The surface this binder covers is largely hydrophobic: one face of a helix, a few neighboring strands and the loops around them, with acidic side chains along one edge. It belongs to a putative Ty1-copia retrotransposon protein from Paspalum notatum var. saurae, and the sequence may represent just one domain.

Target: MSYGIHYSGHPAVLEGYSDANWISDDELYATSGYVFMLGGGAVSWRSCKQTILTRSTMEAELAALDTAYVKADWLRELLMDLPVVEKPIPAILMNCDNQTAIAKVNSDKENAKSSRHVRRRVKSVRKMRHSGVISVTYIQTEKNLADPFTKGLSRNVIDIASKEMGLRPI

The design is an 85-residue minibinder that meets this surface with its N-terminal loop, two helices and part of a sheet.

Starting design: QRRYRHLPVEGDPETLAQLRILLQIASDDPDQAERARRQLRRLAKSPNATSREYFTNRDGDTFEFEIRRDDNGRASMNITKIDEQ

The predicted pose of the binder on its target:
């Protein structure tokens, strides 16, 4: 099999993207999206409506990140069971385009003025950073691969992007 | 600029591509994922062993994943799409 002929130009990196489409209408829930990429090809993705009415873009993005890290942890545990993957497995890079949310989860300062759900999600994400499961970094909105999943776009967009992941039938 | 960490599987593009297929199937079907993880944990206990697992993607395609450990304890993977039958 010649799968390797079609793989090029991407490092063997597992990275995640999260995003949210916050709507300023009091009656509408934001939509969260995430996608995980391995070496330039998508391996997991989801679009889901948030279950808590968030009051800002920052809160919506934090909720999206809080949802996405669960999948990151799961993917990391699966990789831990694969003998072809050398250990230790590094923290999964989570890309987010909201600087305020990133600052909150990358800080260890008290977050007493935030709402209960924000404090809870910040604590959860910080725990995952401290345990080595994820690291959280900035990406420009225009480059955030999770954006289509916040708009209810079909799988077609990701299927087109993943078509070049170097896999061919025998 | 962009900071990231490489998985320690770098350097074998075919293994990377096969790993993507496995992760996609596992993400779509947790029951298949759990079965695969049990077999992989069994393989880890048995040097010079081979494990073969069968997975079906959402399009109905069936794949055979073969994982082997050689005399040096190095692991390799091979994926084959199974035609009907």

Every structure and binding effect here is computed, not measured. Mutations always refer to the binder, and each step is compared with the parent, the best design so far.

## Step 1: Both helices and strand 3

May I ask whether I21->W + R37->L + A75->I + S76->F is predicted to bind less or more avidly than the starting design?

Result: Much less avidly, by prediction. The variant has no reliable pose, so only the old contacts offer clues. R37, in helix 2, forms salt bridges with target E77 and D81, which leucine cannot make. The other mutations add bulk near target L167, P83 and V84. Lost charge pairing and crowding are both plausible.

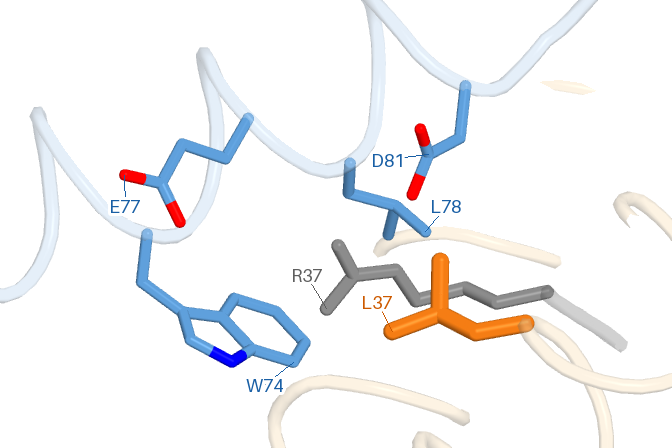
R37->L beside target W74, E77, L78 and D81, with the old side chain in gray, the new one in orange and target residues in blue. Only one of the repeated predictions is pictured each time, with dashes for its possible hydrogen bonds; the discussion ignores those that don't recur across predictions.

## Step 2: The N-terminal loop and helix 1

Is L7->Y + T15->L + Q24->F a stronger predicted binder than the parent?

Result: No, it is modelled as weaker. In the parent, the L7 backbone hydrogen-bonds to target A12, and Q24 to the backbone of target A42. Phenylalanine has no polar group to replace the glutamine's, but the variant's placement is too uncertain to confirm a cause.

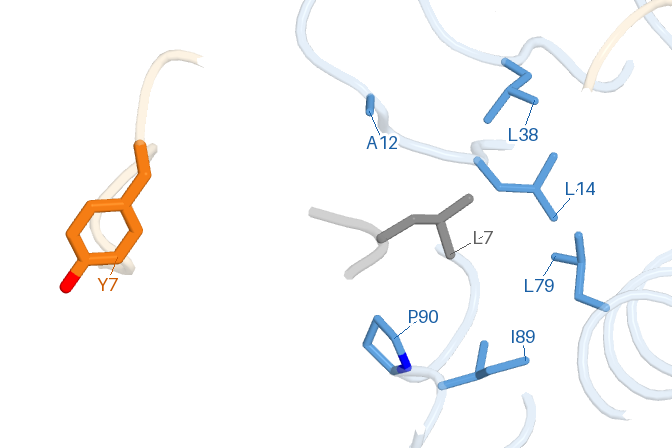
L7->Y, laid onto the parent's pose, near target A12, L38, L79 and I89.

## Step 3: Redistributing hydrophobic bulk

What does Y4->F + L16->Y + L19->A + M77->L do to the predicted strength of the complex?

Result: It weakens it greatly in the model, and no dependable pose emerges. L16 and L19, in helix 1, both rest against target L38, with L19 also reaching target L79 and V85. Alanine may leave a hollow there, while tyrosine may fit poorly next door.

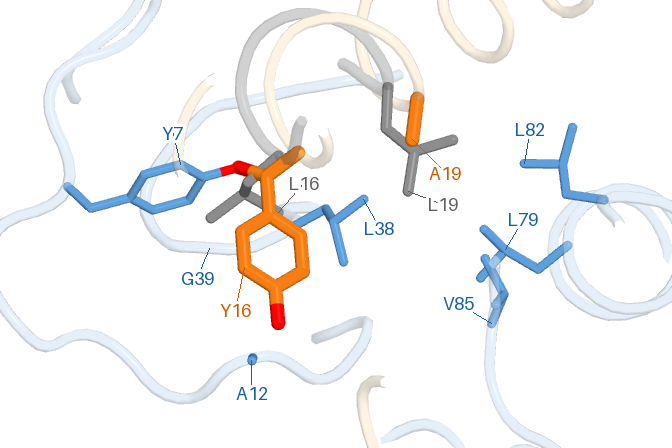
L16->Y and L19->A with target L38, G39, L79 and V85.

## Step 4: Helix 2 and strand 3

Is R41->Y + A75->V expected to bind less or more avidly than the parent?

Result: The prediction is less avidly. Tyrosine gives up the salt bridge from R41 to target D81, and valine adds branching where A75 meets target P83 and V84. Either could matter, and the model cannot settle on a pose.

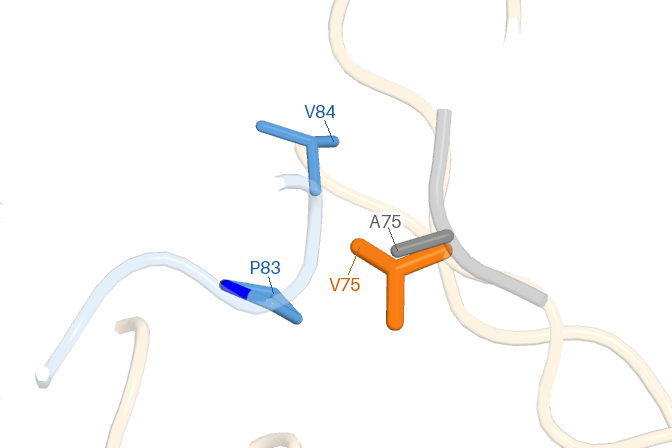
A75->V, overlaid on the parent's pose, beside target P83 and V84.

## Step 5: Tryptophan in helix 1

Does V9->I + L23->W + L43->K + S76->Q make a stronger predicted binder?

Result: No, a far weaker one by computation, again with no trustworthy pose. V9, L43 and S76 only graze the target, whereas L23 nestles among target V43, L78 and L79. An oversized tryptophan is a reasonable suspect, though the lysine could also disturb the binder's own packing.

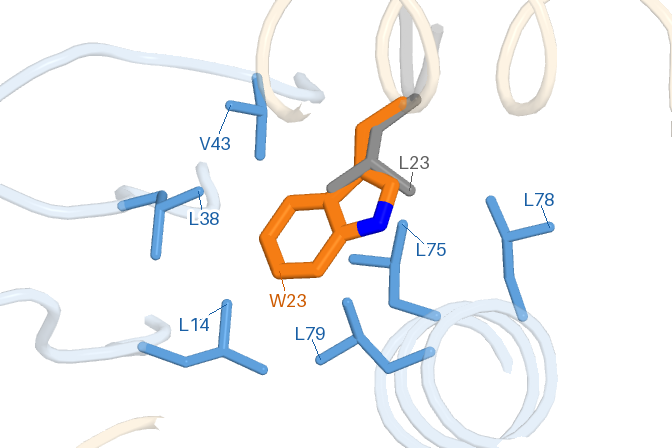
L23->W among target L38, V43, L75, L78 and L79.

## Step 6: Trimming two side chains

What does Y4->F + I21->V do to the modelled strength of the complex?

Result: Nothing notable is predicted, and the parent stays. The pose shifts, and F4 finds target P90, where the tyrosine had no lasting contact. In helix 1, V21 gives up the isoleucine's contact with target L167 and just brushes target M165.

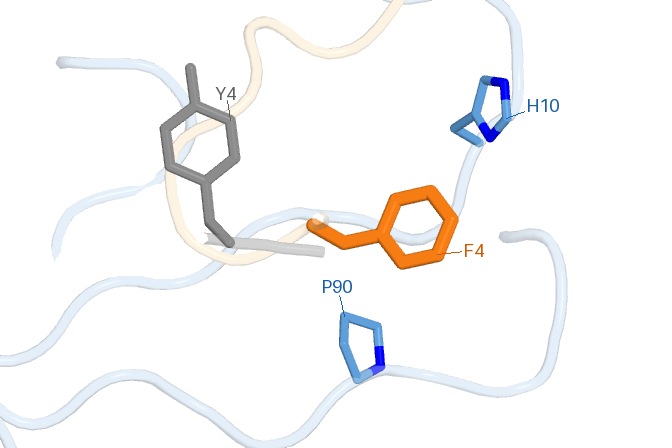
Y4->F near target H10 and P90, with the old binder laid onto the new pose.

## Step 7: Basic residues at 3 and 21

Would R3->K + I21->R be expected to bind less or more avidly?

Result: About equally avidly, by prediction, so neither is kept. Position 3 stays clear of the target, and R21 loses the contact with target L167. As the pose shifts, P8 gains a backbone hydrogen bond with target E86, but binder E10 also nears that like charge. Together with step 6, this suggests that I21 is dispensable.

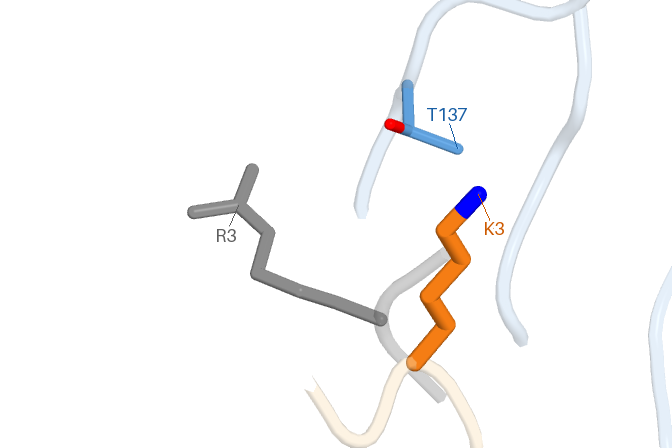
R3->K with target T137.

## Step 8: Positions 8 and 28

Is P8->K + D28->Q a stronger predicted binder than the parent?

Result: Yes, it is modelled as stronger and becomes the parent. The loop's P8 lay against target V85 and E86, and K8 now forms a backbone hydrogen bond with target E86. In the shifted pose, E10 pairs backbones with target V84, and L23 reaches target L75.

Replacing proline frees a backbone NH and may let the loop lie more closely along the target. Position 28 makes no stable contact before or after, but its lost negative charge could also contribute.

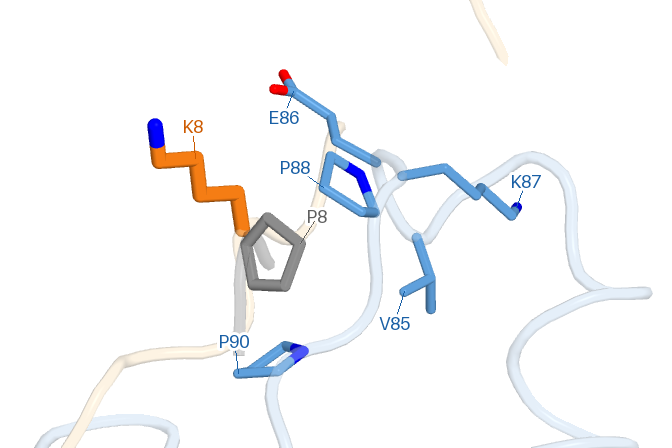
P8->K alongside target V85, E86, K87 and P88.

## Step 9: Two loop side chains

What does H6->R + E10->G do to the predicted strength of the complex?

Result: Nothing notable in the model, and the parent is unchanged. R6 still touches target P11 but lets go of target V13. G10 loses the glutamate's packing against target V84 yet keeps the backbone hydrogen bond, suggesting that the main chain matters most here.

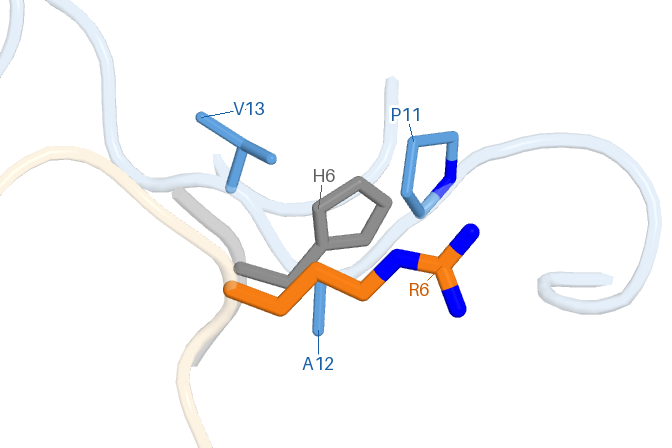
H6->R beside target P11, A12 and V13.

## Step 10: Three leucines and an alanine

Is L7->I + L16->A + L19->V + A75->P predicted to bind less or more avidly?

Result: Less avidly, according to the model. L7 sits among target L38, L79, I89 and P90, while I7 keeps its backbone bond to target A12 but packs against target L14 instead. A16 and V19 both leave target L38, and P75 retains the alanine's partners. The leucines probably fill this hydrophobic patch better than their branched or shorter replacements.

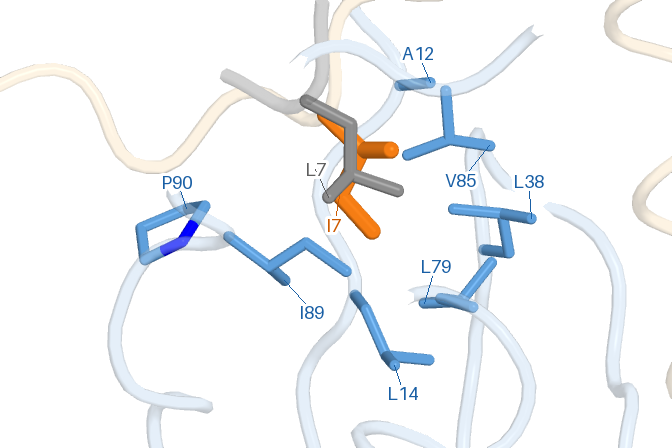
L7->I with target A12, L14, L38, L79 and I89.

## Step 11: Exchanging basic residues

Does H6->R + R20->K + R69->K give a stronger predicted binder?

Result: Yes, it is computed to be stronger, and all three are carried forward. In helix 1, K20 keeps the arginine's packing against target L38 and V43 and adds a hydrogen bond to the backbone of target G39. In strand 2, K69 settles against target P83, which the arginine only skimmed. R6 again keeps just target P11.

Since H6->R was part of a neutral pair in step 9, the slimmer lysines are the likelier contributors, though neither is tested alone.

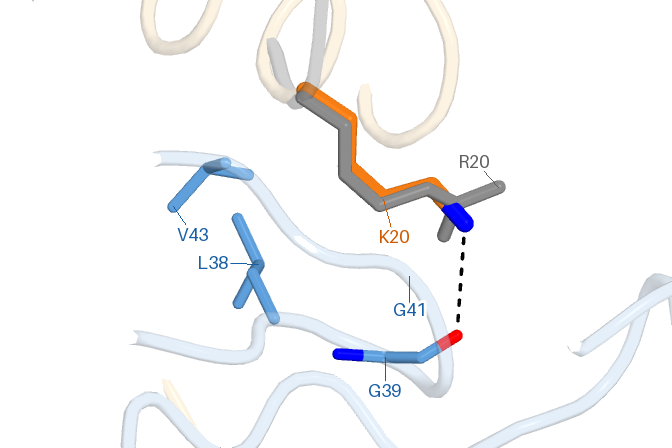
R20->K against target L38, G39, G41 and V43.

## Step 12: Valine and two phenylalanines

What does L7->V + L16->F + E34->F do to the modelled strength of the complex?

Result: It is predicted to weaken it greatly. V7 loses the backbone bond to target A12 and the packing against target L38 and L79. F16 also leaves target L38, and position 34 remains out of contact. The pose moves and the loop loses other contacts, consistent with L7 and L16 helping to seat it.

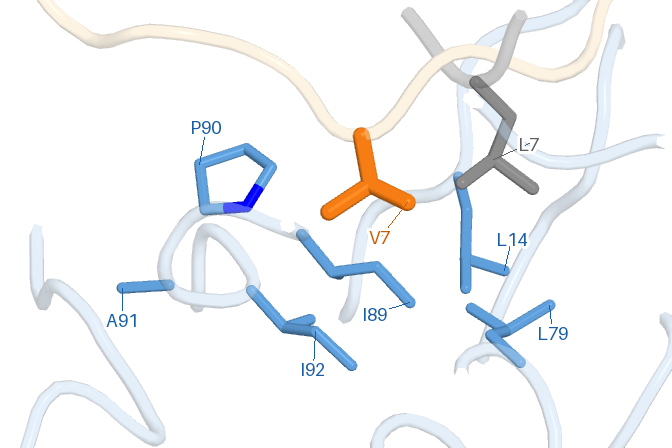
L7->V near target L14, L79, I89 and P90, with the old binder superimposed on the new pose.

## Step 13: Replacing polar side chains

Is E10->M + Q24->Y + E34->Y + R37->V expected to bind less or more avidly?

Result: Far less avidly, by prediction. V37 still touches target L78 and D81 but cannot form the arginine's salt bridges. Y24 trades the hydrogen bond to target A42 for packing against target W45, M165 and L167. M10 keeps its backbone bond, and Y34 finds no partner. The added hydrophobic contact apparently fails to repay the lost polar bonds.

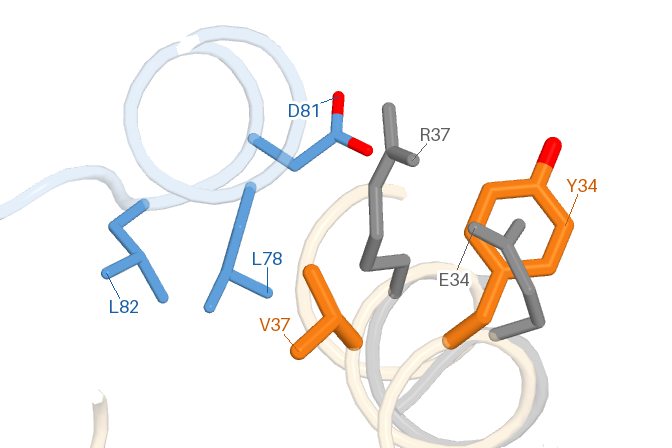
R37->V and E34->Y with target L78, D81 and L82, the old binder laid onto the new pose.

## Step 14: The end of helix 1 and two outlying sites

Is R3->P + Q24->R + A26->L + Y54->T a stronger predicted binder than the parent?

Result: Yes, stronger in the model, and this is the new parent. R24 preserves the hydrogen bond to the backbone of target A42, and its longer side chain adds packing against target W45. L26 rests on target L78, which alanine scarcely reached. Positions 3 and 54 have no regular target contact, so the helix mutations offer the simplest explanation, though none is isolated.

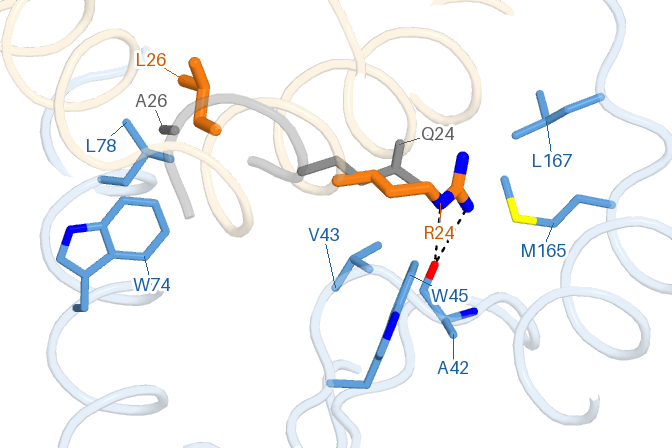
Q24->R and A26->L with target A42, V43, W45, W74 and L78.

## Step 15: Charged side chains at 12, 16 and 67

What does D12->E + L16->R + I67->E do to the predicted strength of the complex?

Result: It weakens it, by computation. R16 keeps target A12 but loses target L38, and nearby K20 loses its bond to target G39. In strand 2, E67 stays on target P83 and gains a hydrogen bond to the backbone of target V84, while position 12 remains uninvolved. Charge may be a poor match for these hydrophobic neighbors.

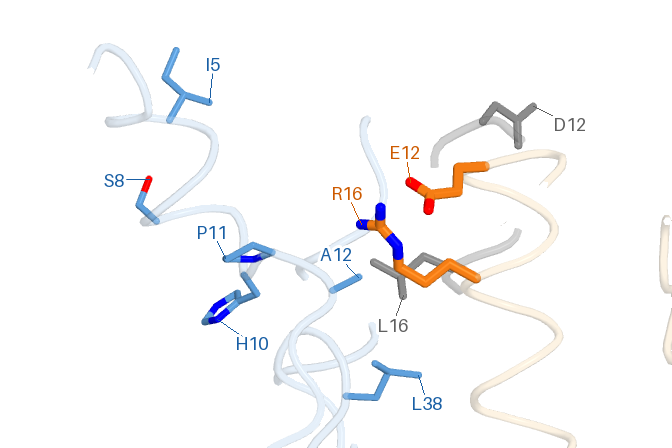
L16->R and D12->E near target S8, P11, A12 and L38.

## Step 16: Two arginines

Would R41->L + R58->Q be predicted to bind less or more avidly?

Result: Much less avidly in the model. L41 touches target D81 but cannot pair with its charge, and neighboring R37 and L40 lose some packing too. Position 58 lies in a loop with no consistent contact either way, so the missing salt bridge is the likely cause.

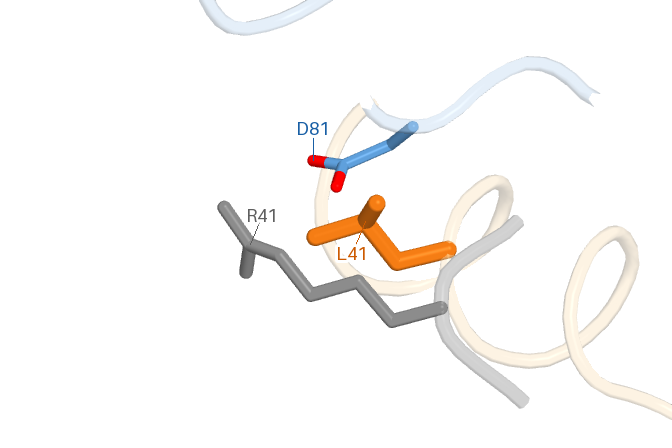
R41->L beside target D81.

## Step 17: Along the loop and helix 1

Does R5->T + G11->S + L16->Y + S27->D make a stronger predicted binder?

Result: No, it is modelled as weaker. D27 exchanges the serine's hydrogen bond to the backbone of target V43 for one to target S44, plus a salt bridge with target K71. However, Y16 loses target L38, and K20 again loses its bond to target G39. Positions 5 and 11 hardly engage the target. Any benefit from the salt bridge may be masked by the change at 16.

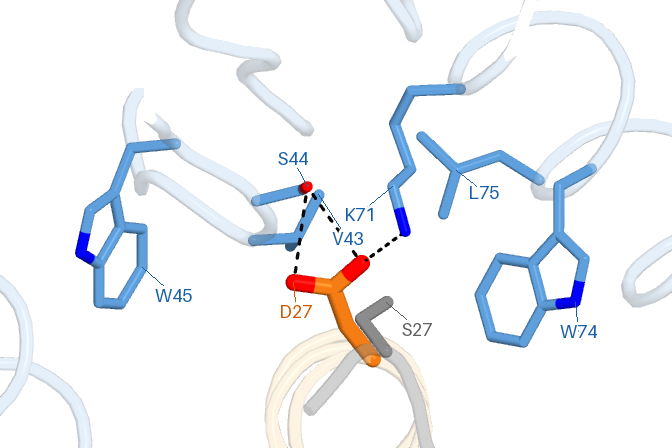
S27->D with target V43, S44, W45 and K71.

## Step 18: Rearranging charges

What does E10->K + R24->M + R41->E + R58->K do to the modelled strength of the complex?

Result: It is predicted to weaken it. M24 keeps the packing against target V43 and W45 but not the hydrogen bond to target A42. E41 puts a negative charge beside target D81, where there was a salt bridge. Both plausibly hurt. K10 retains its backbone bond, and K58 only brushes target R155.

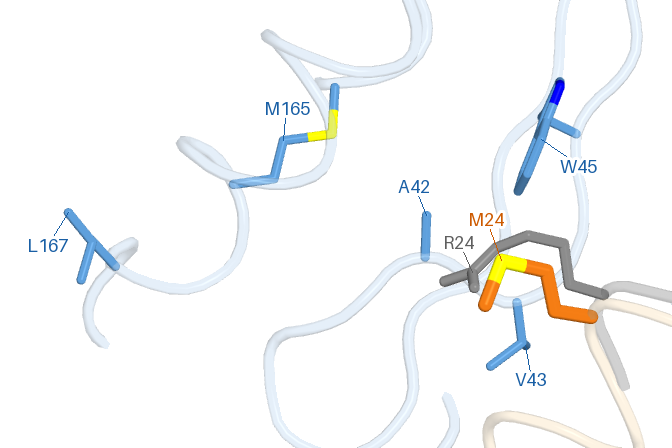
R24->M among target A42, V43, W45, M165 and L167.

## What this target wants

The best design is the one from step 14, which also carries the mutations of steps 8 and 11. Its predicted binding is far better than the starting design's, and its interface is modelled with confidence.

Final design: QRPYRRLKVEGDPETLAQLKILLRILSQDPDQAERARRQLRRLAKSPNATSRETFTNRDGDTFEFEIRKDDNGRASMNITKIDEQ

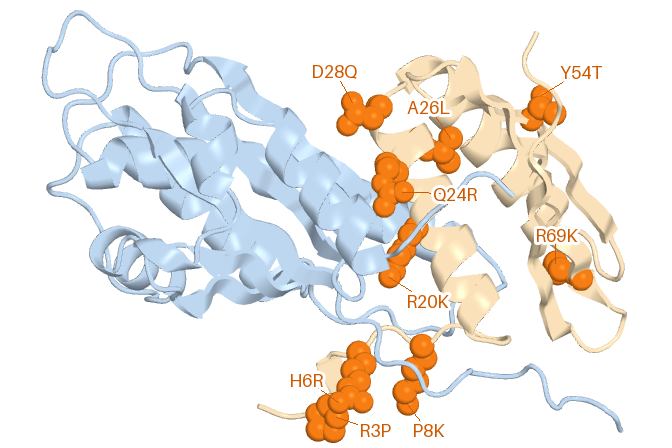
The final complex, with the target in pale blue, the binder in pale orange and side chains that differ from the start as orange spheres.

The predictions favor leucines at binder positions 7, 16, 19 and 23, covering the hydrophobic patch around target L38, V43, L78 and L79. Every variant replacing one fares worse, although always alongside other mutations. The best design adds L26 against target L78 and keeps a small alanine at 75, beside target P83 and V84.

Around that core, the predictions favor hydrogen bonds to the target's backbone. The binder's main chain at 7, 8 and 10 pairs with target A12, E86 and V84, while K20 and R24 combine long side chains for packing with polar tips that can reach target G39 and A42. At the acidic edge, the models prefer arginines at 37 and 41, facing target E77 and D81.

Binder positions 6, 10 and 21 appear more tolerant. The predictions argue against resizing or reshaping the core leucines, losing the hydrogen-bond donor at 24, and removing or reversing the positive charge opposite target D81.